# Fitting a nanobody to a WbuC family cupin

How can one binder cover greasy side chains while satisfying the charges around them? That is the problem at this site on a WbuC family cupin fold metalloprotein from Psychroflexus, where leucines and isoleucines lie among acidic and basic residues.

Target sequence: MPNELKPKFIQSSKLIFTELIAEAKKAKRKRHLLKLHPNHEAELHSMINVFCQGSYVQPHRHLVNVEAHEKTTKGESFLALQGKGRVIQFDDEANITDVFNLDATEQSMLWIPPNCWHTVLALSPIFIVFENKTGPWKAETDKAFHPYFPNEDDPKAKSFLKNWECL

Starting nanobody: QVQLVESGGGLVQPGGRLRLSCAASGFTGKIYSTQWYRQSPGTERELVAAINTLLGNTDYGDSVKGRFTISRDNAKTTVYLEMNSLKPEDTATYYCSADEGDLEYWGRGTQVTVSS

Every structure and outcome here is computed, and none rests on a binding measurement. Residues are numbered sequentially along each chain, without an antibody scheme. Each step changes the parent, the best nanobody so far, and changes are carried forward only when a variant becomes the new parent.

## Step 1: Leu55 to Ala, Asn57 to Val, Gly101 to Asp

What follows from two changes in CDR2 and a new acid in CDR3?

Result: A large predicted loss. The parent's Leu55 rests against target Ile10, Leu34 and Leu36, whereas the variant cannot be placed reliably. Alanine may be too small for that hydrophobic patch, though the other changes could contribute.

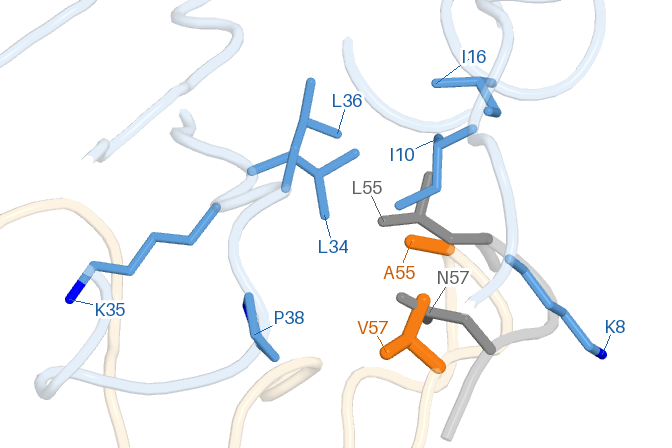
Leu55 to Ala and Asn57 to Val near target Ile10, Leu34 and Leu36, with old side chains gray, new ones orange and target residues blue. In every panel, a dashed line is a polar contact in that particular model; a bond that most other predictions lack is treated as absent in the text.

## Step 2: Thr28 to Ile, Tyr32 to Phe, Leu103 to Gln

How does a less polar CDR1 fare with a more polar CDR3?

Result: It ranks about the same, so the parent stays. Binder position 32 trades a hydrogen bond to target Glu19 for packing against Glu23, while the new Gln103 hydrogen-bonds to target Arg29. These effects may offset each other.

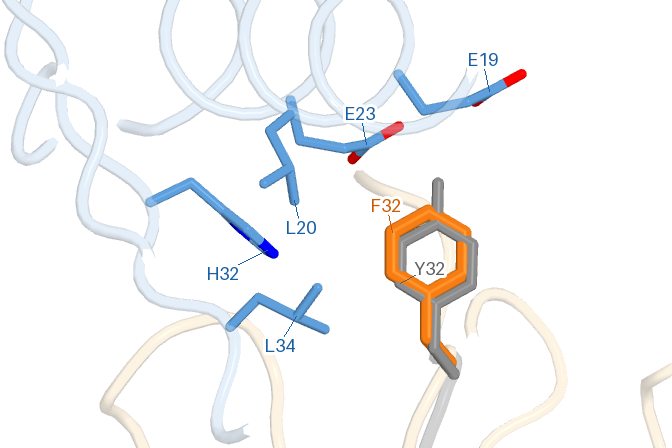
Tyr32 to Phe beside target Glu19 and Glu23.

## Step 3: Lys30 to Asn, Tyr32 to Lys, Leu55 to Glu

What if CDR1's positive charge moves and CDR2 takes an acid?

Result: Computed binding goes down sharply, leaving no dependable pose. The parent's Lys30 forms a salt bridge with target Glu19. Removing it and bringing a charge to the hydrophobic patch are both plausible costs.

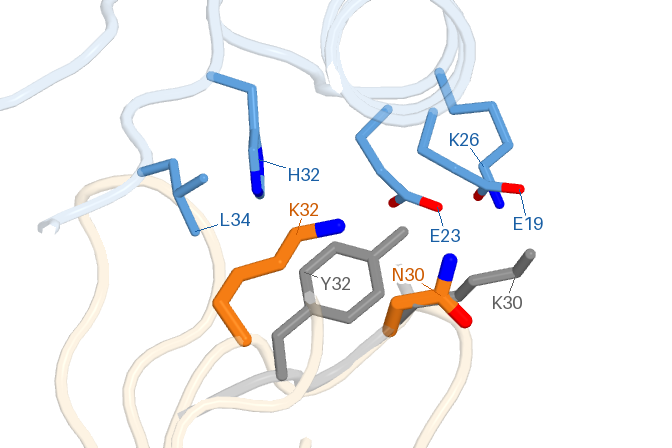
Tyr32 to Lys and Lys30 to Asn, overlaid on the parent's pose, near target Glu19 and Glu23.

## Step 4: Thr28 to Pro, Glu100 to Tyr

What do proline in CDR1 and an aromatic ring in CDR3 do?

Result: The variant ranks better and becomes the parent. Binder Glu100 only grazes target His32, but tyrosine packs against it and hydrogen-bonds to target Glu23, a better match for a hydroxyl than for another acid. Binder position 28 stays peripheral, so tyrosine is the likelier, though unproven, cause.

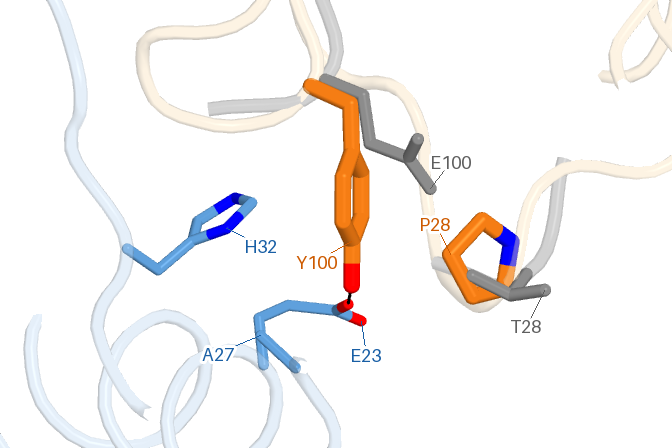
Glu100 to Tyr and Thr28 to Pro with target Glu23, Ala27 and His32.

## Step 5: Leu55 to Asp, Asp102 to Gln

What happens when an acid enters CDR2 and another leaves CDR3?

Result: This pair ranks far worse, and its placement is uncertain. Glutamine cannot reproduce binder Asp102's salt bridge to target Arg29, and aspartate probably suits the hydrophobic patch poorly.

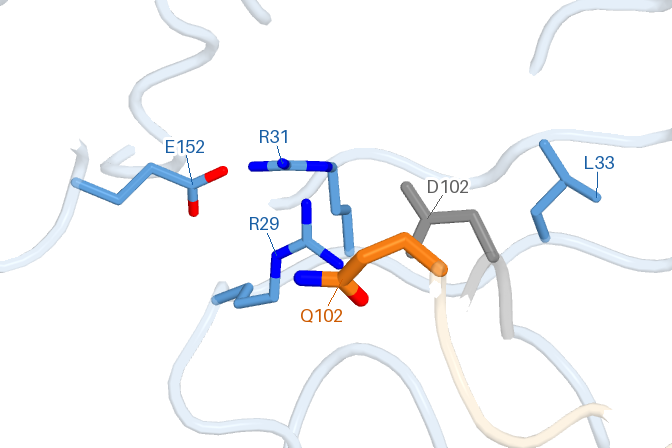
Asp102 to Gln, overlaid on the parent's pose, near target Arg29 and Leu33.

## Step 6: Tyr32 to Met, Asp102 to Gly

How do more flexible residues fare in CDR1 and CDR3?

Result: The predicted loss is large, with no trustworthy pose. The parent's Tyr32 engages target Glu19 and Glu23, and its Asp102 engages target Arg29 and Leu33. Losing either side chain could be responsible.

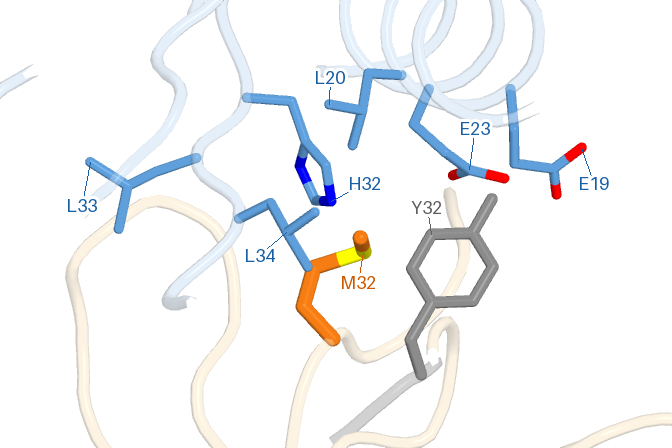
Tyr32 to Met near target Glu19, Leu20 and Glu23.

## Step 7: Tyr32 to Phe, Gly56 to Arg, Asn57 to Arg

What if CDR1 sheds a hydroxyl while CDR2 takes two arginines?

Result: Computed binding goes up, making this the parent. Binder Arg57 lies against target Ile10 and hydrogen-bonds to the Leu36 backbone, where asparagine made only glancing contact. Binder Phe32 packs against target Glu19 and Glu23, while Arg56 gives up glycine's backbone hydrogen bond to target Lys8. Since phenylalanine also appears in the neutral step 2, Arg57 may matter most.

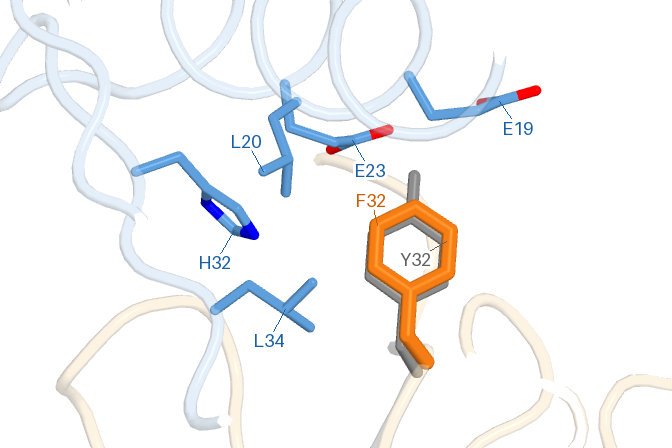
Tyr32 to Phe among target Glu19, Leu20 and Glu23.

## Step 8: Pro28 to Thr, Phe32 to Tyr, Arg57 to Ile

How do two CDR1 reversions combine with a branched CDR2 residue?

Result: They rank worse. Binder Tyr32 regains its hydrogen bond to target Glu19. Isoleucine packs against target Lys8 and Ile10, but its side chain cannot hydrogen-bond to the Leu36 backbone, which may explain the drop.

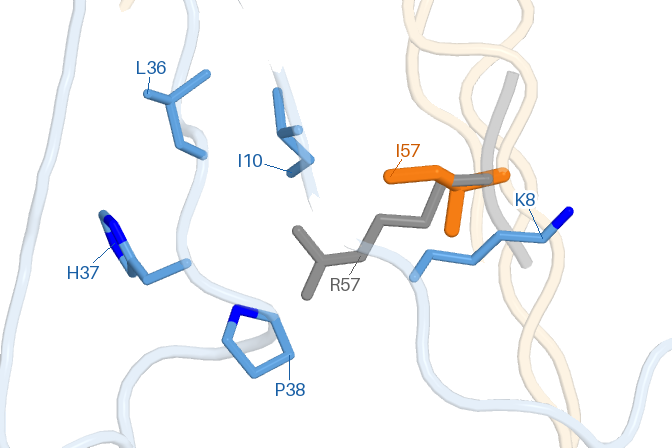
Arg57 to Ile beside target Lys8, Ile10 and Leu36.

## Step 9: Tyr100 to Asn, Gly101 to Arg

What comes of shifting bulk one position along CDR3?

Result: Computed binding goes far down. Binder Arg101 reaches target His45, Met47, Trp137 and Asp142, but approaches the like-charged Lys133. Binder Asn100 lacks tyrosine's hydrogen bond to target Glu23 and only brushes His32. The new contacts apparently fail to compensate.

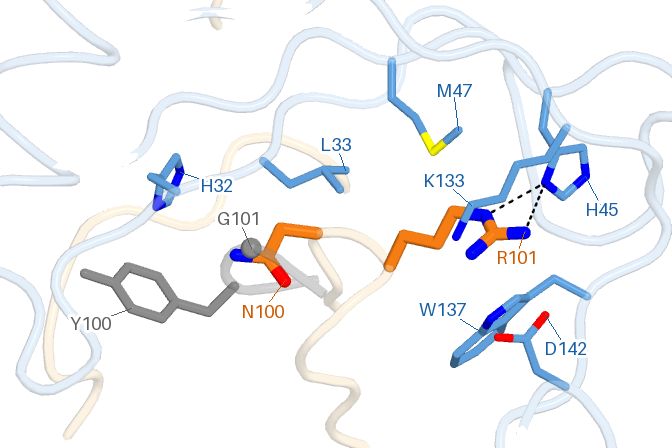
Gly101 to Arg and Tyr100 to Asn, with the parent overlaid on the new pose, near target His32, Lys133 and Asp142.

## Step 10: Arg57 to Asn, Tyr100 to Arg

Does it matter whether an arginine sits in CDR2 or CDR3?

Result: The move brings a predicted loss. Binder Arg100 forms a salt bridge with target Glu23 and still packs against His32. Binder Asn57, however, loses the bond to target Leu36 and most contact with Ile10, again suggesting that arginine is useful there.

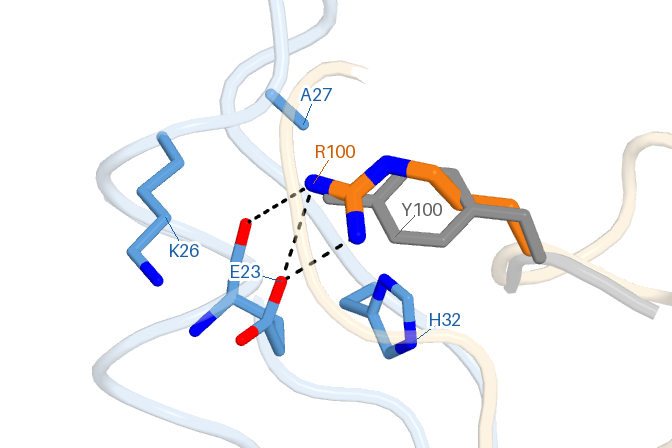
Tyr100 to Arg near target Glu23 and His32.

## Step 11: Asn52 to Thr, Leu103 to Asp, Glu104 to Thr

What if a CDR3 acid shifts position and threonines enter CDR2 and CDR3?

Result: The design ranks far worse. Binder position 104 switches its hydrogen bond from target His40 to Lys35, and binder Leu54 loses its packing with target Leu34. Other contacts appear, so the size of the drop is not clearly explained.

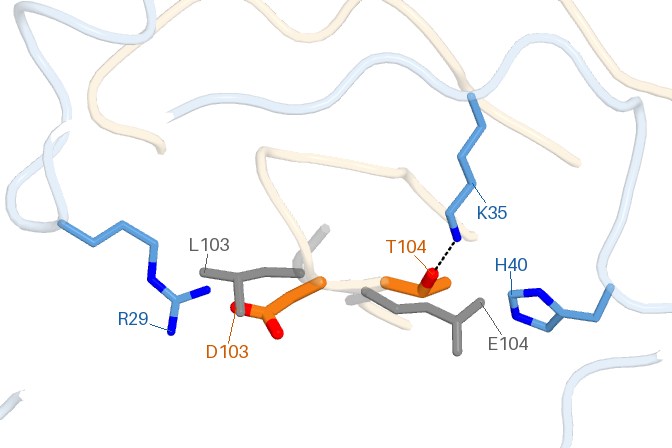
Glu104 to Thr and Leu103 to Asp with target Arg29, Lys35 and His40.

## Step 12: Gly29 to Ala, Phe32 to Trp, Gly101 to Arg

How does the interface respond to larger residues in CDR1 and CDR3?

Result: A large predicted loss follows, without a reliable pose. The parent's Gly101 lies close enough to target His32 for a backbone hydrogen bond. Crowding there, or by tryptophan against the target helix, is plausible.

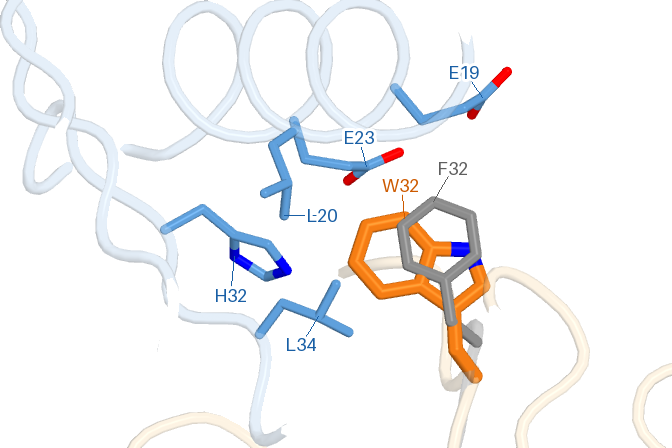
Phe32 to Trp near target Glu19, Glu23 and Leu34.

## Step 13: Gly29 to Arg, Leu54 to Phe, Gly101 to Ser

What if CDR1 and CDR3 glycines acquire side chains and CDR2 acquires a ring?

Result: Computed binding goes down steeply. Binder Arg29 pairs with target Glu23 but sits near the positive Lys26, and binder Lys30 loses its bonds to target Glu19 and Glu23. The new Phe54 misses target Leu20, and Ser101 bonds to target Leu33 instead of His32. Any of these shifts could contribute.

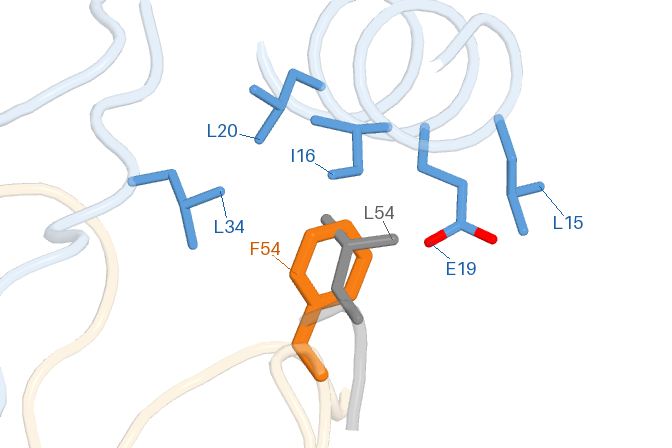
Leu54 to Phe among target Ile16, Glu19, Leu20 and Leu34.

## Step 14: Pro28 to Leu, Leu103 to Ser, Glu104 to Pro

What happens when proline leaves CDR1 and enters CDR3 beside a serine?

Result: This variant ranks far worse. Binder Ser103 hydrogen-bonds to target Arg29, but the bonds from binder Glu104 to target His40 and from binder Tyr100 to target Glu23 disappear. Proline may reshape CDR3.

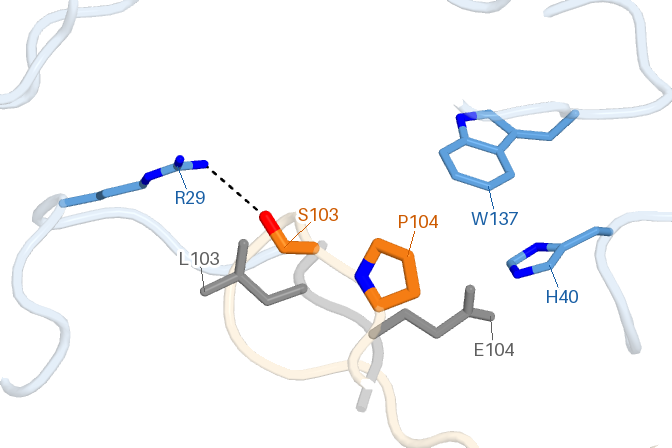
Glu104 to Pro and Leu103 to Ser with target Arg29, His40 and Trp137.

## Step 15: Arg56 to Tyr, Leu103 to Ile

What do a CDR2 aromatic and a leucine isomer in CDR3 do?

Result: Computed binding is essentially unchanged, and the parent stays. Both positions only skim the target before and after, which probably explains their tolerance.

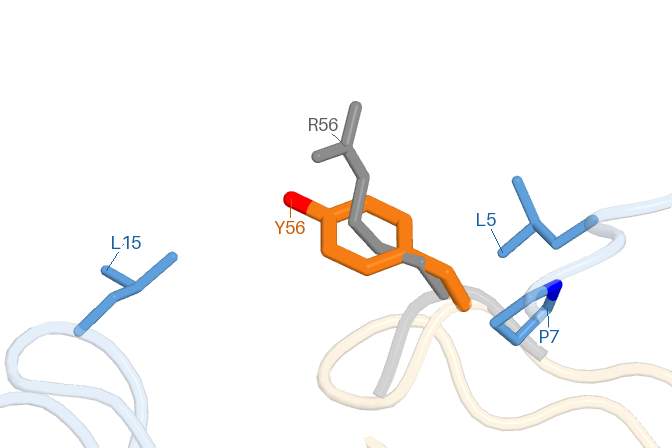
Arg56 to Tyr near target Leu5, Pro7 and Leu15.

## Step 16: Asp59 to Asn, Gly101 to Arg, Leu103 to Val

How does neutralizing a CDR2 acid combine with arginine and valine in CDR3?

Result: The predicted loss is large, and no pose is convincing. The parent's Asp59 and Leu103 hardly meet the target, so suspicion falls on replacing its Gly101, although no step isolates that change.

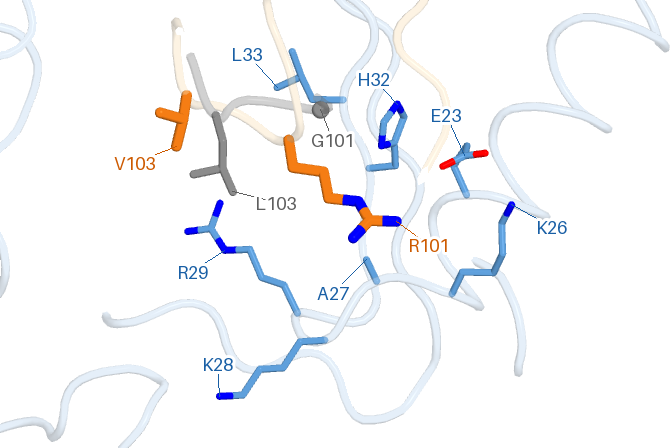
Gly101 to Arg and Leu103 to Val near target Arg29, His32 and Leu33.

## What this target wants

The best design comes from step 7, carrying Thr28 to Pro, Tyr32 to Phe, Gly56 to Arg, Asn57 to Arg and Glu100 to Tyr. It ranks far better than the start, and its interface is predicted with moderate confidence.

Final nanobody: QVQLVESGGGLVQPGGRLRLSCAASGFPGKIFSTQWYRQSPGTERELVAAINTLLRRTDYGDSVKGRFTISRDNAKTTVYLEMNSLKPEDTATYYCSADYGDLEYWGRGTQVTVSS

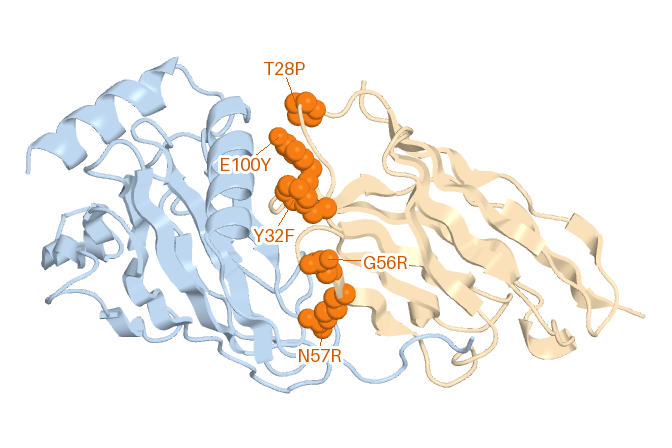
The final complex, with the target pale blue, the binder pale orange and side chains that differ from the start as orange spheres.

Because changes always come in groups, individual preferences are inferences. In CDR2, the predictions favor leucines at binder positions 54 and 55, covering target Ile10, Ile16, Leu20, Leu34 and Leu36, and a long hydrogen-bond donor at binder position 57. Against target Glu19 and Glu23, they favor the binder's positive Lys30 and aromatic Phe32 and Tyr100. The binder's acidic Asp99, Asp102 and Glu104 complement target Lys35, Arg29 and His40, respectively.

Binder positions 56 and 103 appear to allow some variety. The predictions favor avoiding small or acidic residues at binder position 55, any side chain at 101, and removal of the acids at 102 and 104.